# Fitting an antibody to a greasy patch with polar edges

A protein surface that mixes hydrocarbon with polar groups poses a chemical problem: a binder has to cover the greasy parts without stranding groups that would rather hydrogen-bond to water. Here that surface belongs to a GyrI-like small molecule binding domain-containing protein from Spirosoma, and the binder is an antibody Fv. Every structure and binding change below is predicted by a computer model rather than measured.

The target sequence: MYIERDKYDQLPFAIQTGALQLWGTLLASYQQANELHQLYQFNDFLAELHYNQQQQVVGISTFPVLIN

The starting antibody: VH: EVQLLESGGGLVQPGGSLRLTCATSGFTSNLYLMSWVRQAPGKGLEWVSSYLVHRSKTYYADSVKGRFTISRDNSKSTLSLHMNSLRAEDSALYFCAKYEWDPRTPSFVYSWGQGTLVTVSS VL: DIQMTQSPSTLSASVGDRVTITCRASQSIYKYLAWYQQKPGKAPKLLIYTTDRLQSGVPSRFSGSGSGTEFTLTISSLQPDDFATYYCQHEGSHFWTFGQGTKVEIK

Numbering is sequential along each chain. Antibody residues are marked heavy or light, and unmarked residues belong to the target. Each variant is built on and compared with the baseline, the best design so far.

## 1. What does light Tyr32Ser do?

Predicted affinity falls sharply. In CDR-L1, the tyrosine lies against Phe13 and Gly59 and hydrogen-bonds to Gln16 and the Ile60 backbone. Serine keeps a hydroxyl but probably lacks the reach and surface for that job, and the model cannot place the variant reliably.

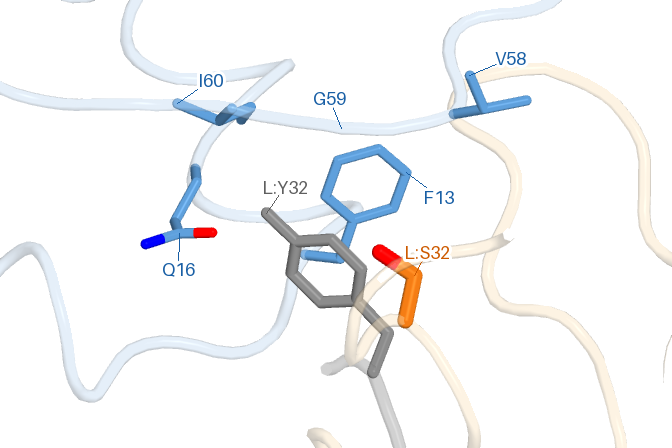
Light Tyr32Ser near Phe13, Gln16 and Ile60, with the old side chain gray, the new one orange and target residues blue. Here and below, any dashes link polar atoms that lie close in one sampled model; the discussion ignores those that don't recur across predictions.

## 2. How does light Tyr32Arg fare?

Again, predicted affinity drops steeply, and the binding arrangement is uncertain. Arginine offers length and hydrogen-bond donors, so the two replacements together suggest that the aromatic ring beside Phe13 matters.

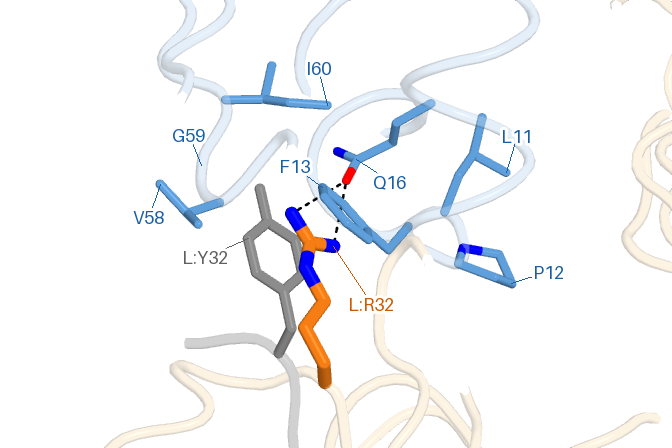
Light Tyr32Arg with target Phe13, Gln16, Gly59 and Ile60.

## 3. What happens with light Thr50Tyr?

Predicted affinity falls. This CDR-L2 threonine only grazes Asp9 and Gln10. A bulky ring might crowd that polar edge, but there is no dependable structure to confirm it.

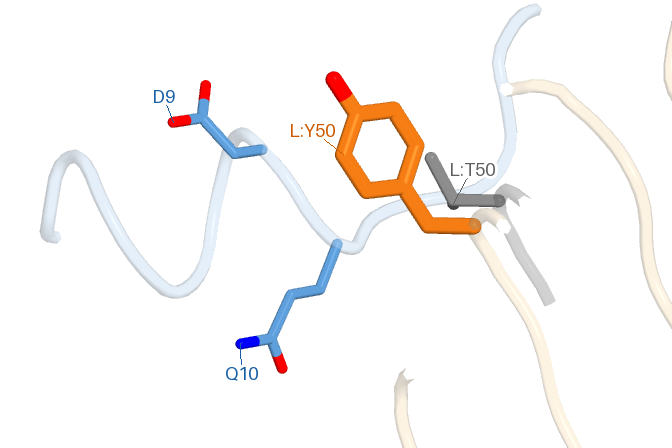
Light Thr50Tyr beside target Asp9 and Gln10.

## 4. What about heavy Arg55Lys with light Tyr49Ser, Arg53Lys and Glu91Asp?

The set lowers predicted affinity. In the baseline, heavy Arg55 meets Gln21, light Tyr49 and Arg53 meet Gln10, and light Glu91 brushes Pro12 and Phe13. Charges are preserved while every side chain shrinks, but with the new complex uncertain, no single cause emerges.

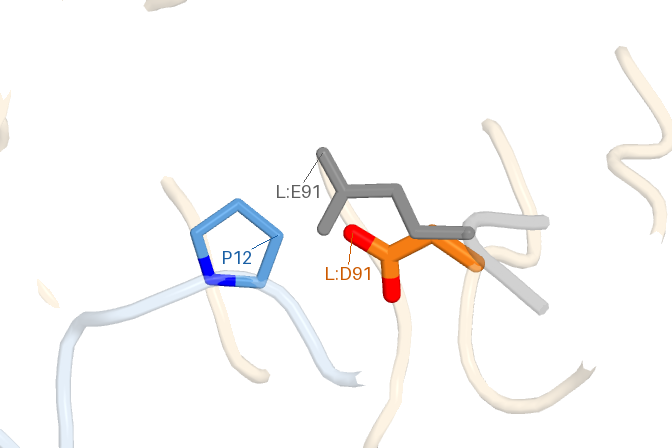
Light Glu91Asp near target Pro12.

## 5. What comes of heavy Ser56Gly, Tyr99Gly and Trp101Ile with light Tyr30Ser?

Predicted affinity holds about steady. In CDR-H3, heavy Ile101 keeps Leu11 and trades Ile3 for Ile15, still hydrocarbon against hydrocarbon. Heavy positions 56 and 99 have little contact to lose. Light Ser30 gives up Val58, and light Tyr32 loses Gly59 and its Ile60 bond, so those contacts appear dispensable in this combination.

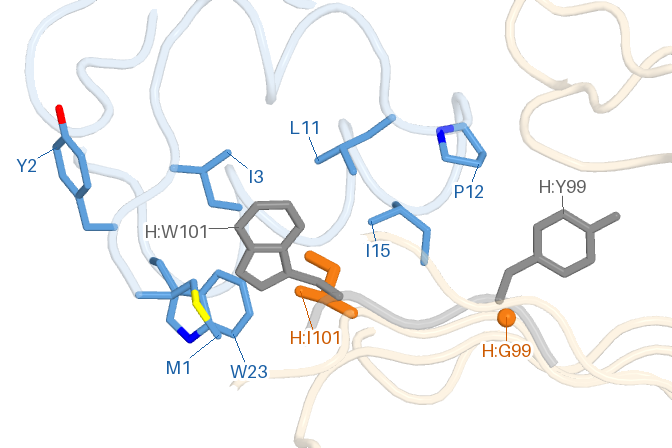
Heavy Trp101Ile and Tyr99Gly with target Ile3, Leu11, Pro12 and Ile15.

## 6. And heavy Leu31Asp, Arg55Gly and Arg104Glu with light Arg53Ser?

There is little change in predicted affinity. In CDR-H1, heavy Leu31 covers a helix face made of Ile15, Gly18, Ala19, Leu22 and Trp23, all of which aspartate abandons. Heavy Gly55 loses Gln21, light Ser53 only skims Gln10, and heavy position 104 stays clear of the target. Heavy Tyr32 picks up Ile15, but the contacts do not really explain why so much loss is tolerated.

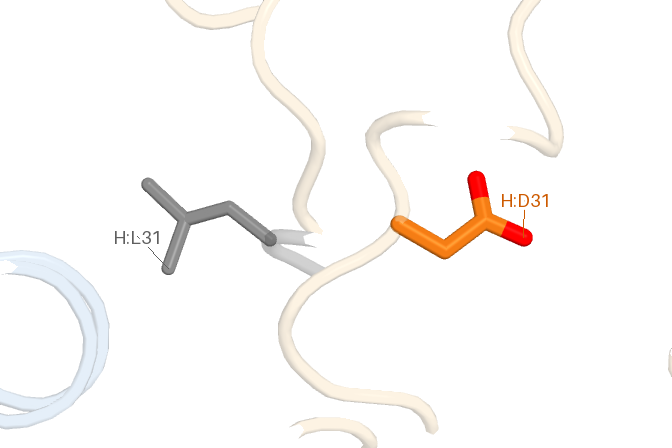
Heavy Leu31Asp, with the old binder laid onto the new pose and no target residue close enough to draw.

## 7. What does light Tyr49Leu do?

Predicted affinity rises sharply, making this the new baseline. At this framework position, tyrosine rests on polar Gln10, whereas leucine settles against Pro12, plausibly a better match for a nonpolar side chain. Nearby, light Arg53 gains contact with Asp9 and a hydrogen bond to its backbone. The gain comes even though heavy Leu31 loses Leu22 and light Tyr32 loses its Gln16 bond.

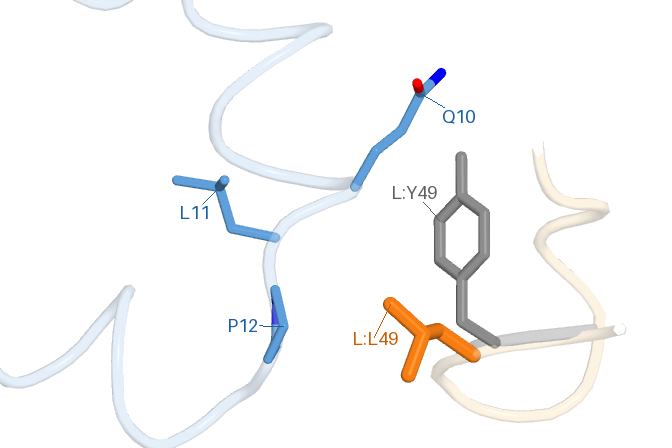
Light Tyr49Leu beside target Gln10, Leu11 and Pro12.

## 8. How do heavy Tyr32Phe, Leu33Val and Tyr99Asn fare with light Glu91Trp?

Together they bring a large fall in predicted affinity. Heavy Tyr99 now sits against Pro12, while heavy Tyr32, heavy Leu33 and light Glu91 lightly touch Ile15, Ala14 and Phe13, respectively. Tryptophan may be too large here, but the replacements cannot be separated and the model settles on no clear structure.

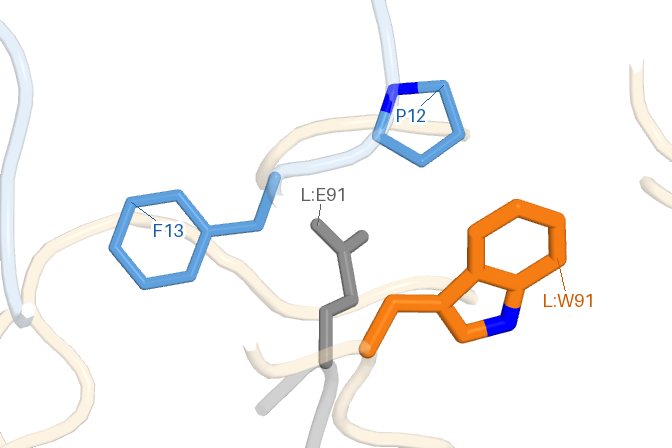
Light Glu91Trp near target Pro12 and Phe13.

## 9. What happens with light Tyr30Arg?

Predicted affinity rises, and the replacement joins the baseline. Like the tyrosine, this CDR-L1 arginine lies along His50 and Val58 on the target's strands, but it also hydrogen-bonds to His50. A long hydrocarbon stem with a polar tip seems well suited to this mixed surface.

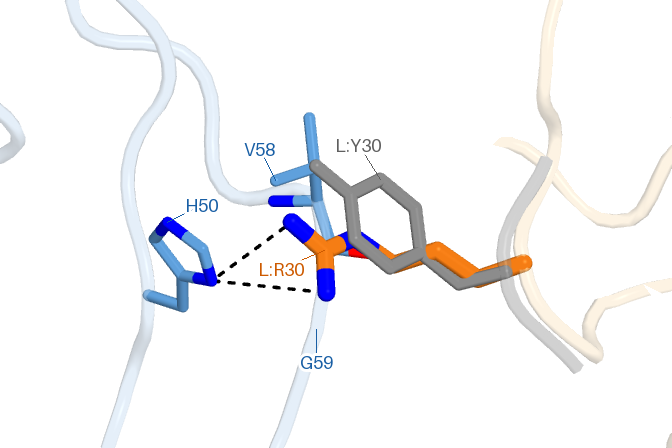
Light Tyr30Arg with target His50, Val58 and Gly59.

## 10. What about heavy Leu31Thr?

Predicted affinity plunges, and the antibody's placement becomes uncertain. Shorter, more polar threonine might cover Ile15, Gly18, Ala19 and Trp23 less well than leucine. Yet aspartate is tolerated in variant 6, with other replacements and an earlier baseline, so lost coverage cannot be the whole story.

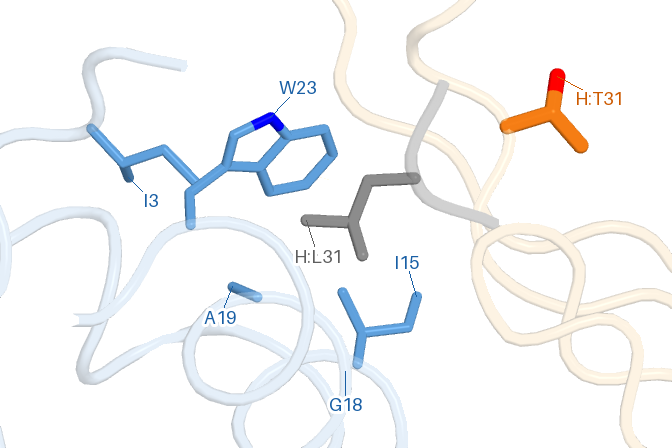
Heavy Leu31Thr laid onto the earlier design's pose, near target Ile15, Gly18, Ala19 and Trp23.

## 11. What does heavy Trp101Phe do?

Predicted affinity barely moves, and the baseline stays. The smaller ring keeps Met1, Ile3 and Leu11 and exchanges Lys7 for Trp23. As with isoleucine earlier, this greasy cluster appears to accept more than one hydrophobic shape.

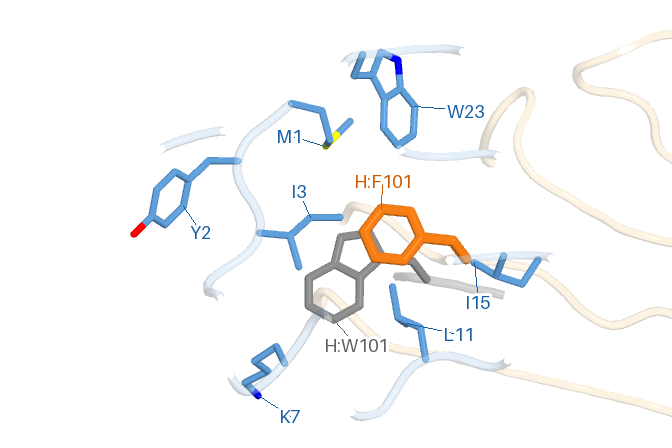
Heavy Trp101Phe among target Met1, Ile3, Lys7, Leu11 and Trp23.

## 12. What comes of heavy Leu31Phe, Tyr99Leu and Phe108Val with light Tyr32Arg?

Predicted affinity falls a long way, with no trustworthy structure. The replacements alter residues that cover the helix around Ile15, the Leu11–Pro12 loop and Phe13. Light Tyr32Arg is damaging alone in variant 2 and could suffice here, so little is learned about the others.

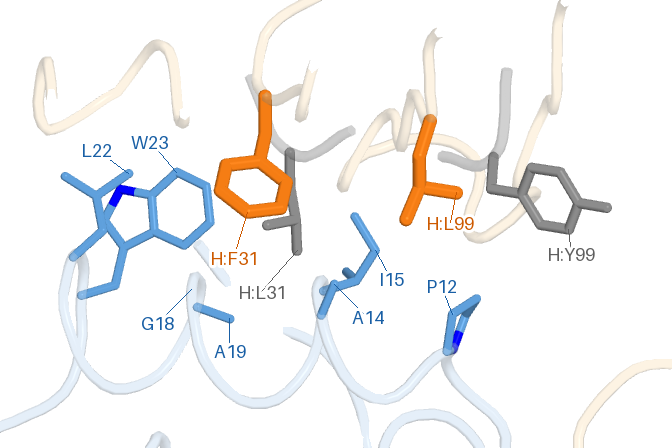
Heavy Leu31Phe and Tyr99Leu with target Pro12, Ile15, Ala19 and Trp23.

## 13. And heavy Leu31Ile, Leu52Tyr and Trp101Leu with light His94Asn?

These leave predicted affinity roughly level. Heavy Ile31 holds Ile15 and Trp23, reaching Leu22 instead of Gly18 and Ala19, while heavy Leu101 retains Met1 and Leu11. Heavy Tyr52 remains marginal at Ala14, and light Asn94 loosens from Gln56. New contacts from heavy Thr105 and Pro106 to Lys7 may offset the losses.

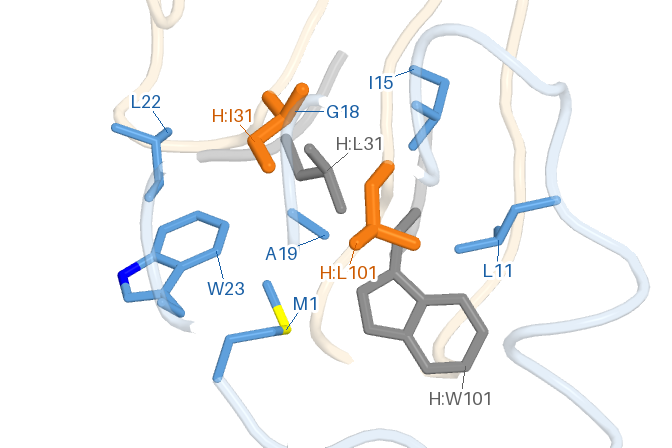
Heavy Leu31Ile and Trp101Leu with target Met1, Leu11, Ile15, Leu22 and Trp23.

## 14. How do heavy Asn30Leu, Arg55Gly and Trp101Phe fare with light Ser93Val?

Predicted affinity climbs, and all four enter the baseline. In CDR-L3, light Val93 gives up serine's hydrogen bond to the Val57 backbone but nestles among Phe13, Ala14, Thr17 and Val57, while light His94 takes over bonding to that backbone. Heavy Phe101 repeats its contacts from variant 11, heavy Leu30 only brushes Leu22 and Trp23, and heavy Gly55 sheds a faint contact with Gln21. The valine's broader packing is a plausible contributor, though it is never tested alone.

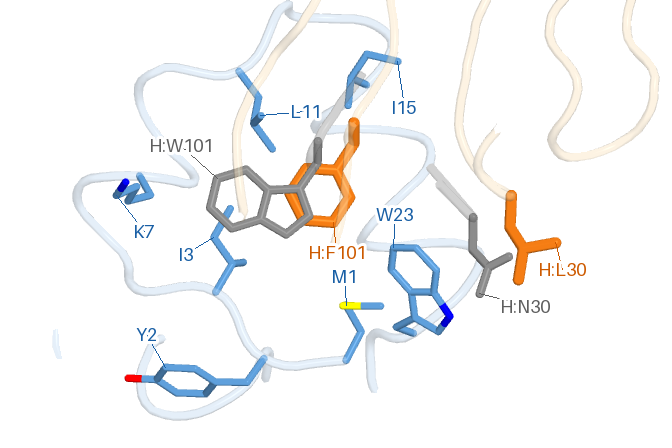
Heavy Trp101Phe and Asn30Leu with target Met1, Ile3, Leu11 and Trp23.

## 15. What happens with light Gly92Phe?

A steep fall in predicted affinity follows. Where glycine scarcely meets Phe13, the ring contacts both Phe13 and Val58. However, light Val93 and His94 lose their packing and hydrogen bond, respectively, at Val57. The added bulk probably pushes CDR-L3 out of position.

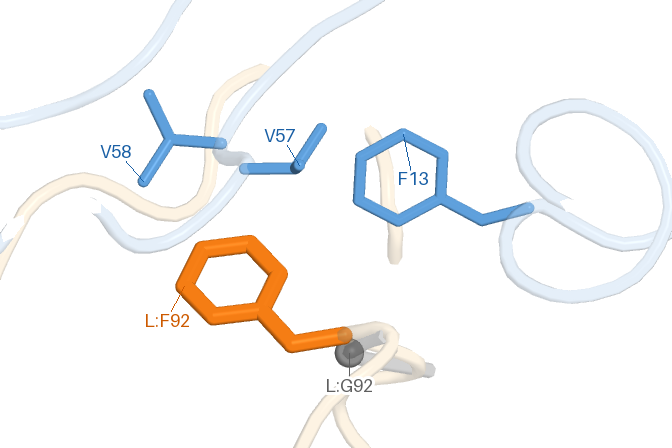
Light Gly92Phe beside target Phe13, Val57 and Val58.

## 16. What about heavy Leu31Phe, Leu33Tyr and Phe108Val with light Arg30Val?

Predicted affinity drops heavily. Light Val30 loses the His50 bond and Gly59 and hardly reaches Val58, while heavy Phe31 stays on the helix but misses Trp23. Heavy Tyr33 presses closer to Ala14, and heavy Val108 keeps Pro12. Losing the arginine likely contributes, though the blame cannot be apportioned.

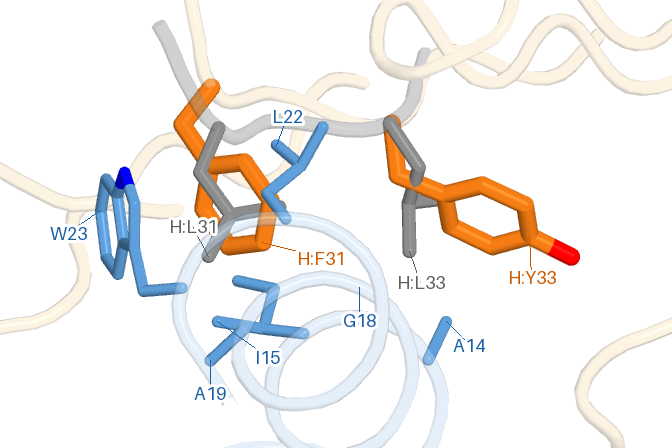
Heavy Leu31Phe and Leu33Tyr with target Ala14, Ile15, Leu22 and Trp23.

## 17. What comes of heavy Phe101Trp with light Arg30Tyr, Leu49Tyr and Val93Ser?

Restoring these starting residues sends predicted affinity far down. Light Tyr30 lacks the His50 bond, light Tyr49 only grazes Gln10 and Pro12, and light Ser93 lets go of Ala14 and Thr17. Heavy Trp101 trades Trp23 for Ile15. Hydrogen bonds appear at Asp9, Gln10 and Gln16, but evidently do not make up the difference.

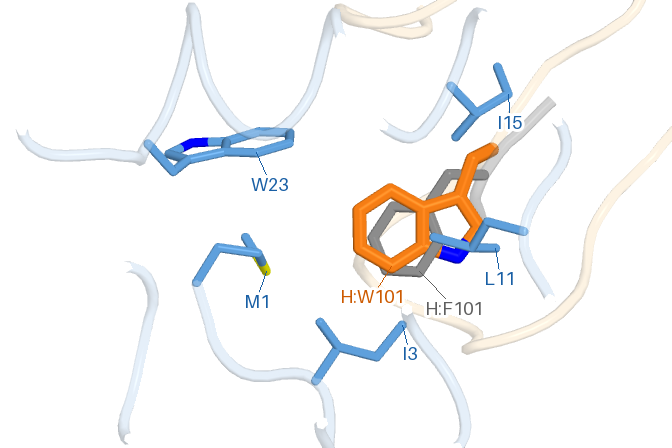
Heavy Phe101Trp among target Met1, Ile3, Leu11, Ile15 and Trp23.

## What this target wants

The best design is variant 14, with a confidently modelled interface and far higher predicted affinity than the start. It carries heavy Asn30Leu, Arg55Gly and Trp101Phe, and light Tyr30Arg, Tyr49Leu and Ser93Val.

Its sequence: VH: EVQLLESGGGLVQPGGSLRLTCATSGFTSLLYLMSWVRQAPGKGLEWVSSYLVHGSKTYYADSVKGRFTISRDNSKSTLSLHMNSLRAEDSALYFCAKYEFDPRTPSFVYSWGQGTLVTVSS VL: DIQMTQSPSTLSASVGDRVTITCRASQSIRKYLAWYQQKPGKAPKLLILTTDRLQSGVPSRFSGSGSGTEFTLTISSLQPDDFATYYCQHEGVHFWTFGQGTKVEIK

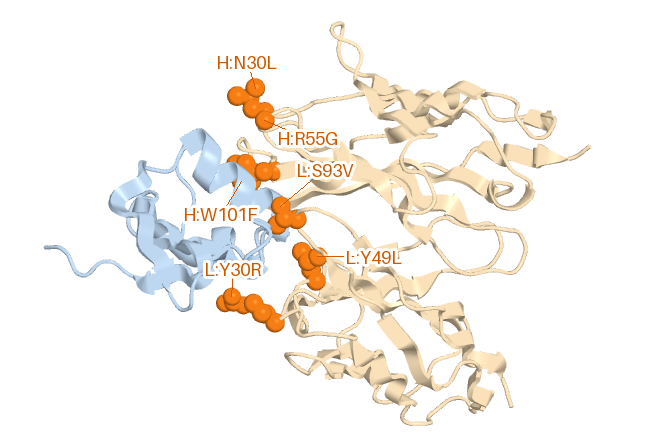
The final complex, with the target pale blue, the binder pale orange and side chains that differ from the start as orange spheres.

The predictions favor a light chain with leucine at 49 against Pro12, arginine at 30 bonding to His50, and tyrosine at 32 against Phe13. With less direct evidence, they favor a compact hydrophobe at light 93, beside light His94 on the Val57 backbone.

On the heavy chain, they favor keeping Leu31 on the helix from Ile15 to Trp23, although substitutes give mixed results. Heavy 101 accommodates several hydrophobic side chains around Leu11, and heavy Phe108 helps cover Pro12.

They argue against serine or arginine at light 32, threonine at heavy 31, and bulky rings at light Thr50 or Gly92. Added contacts are worth having mainly when they leave the neighboring ones in place.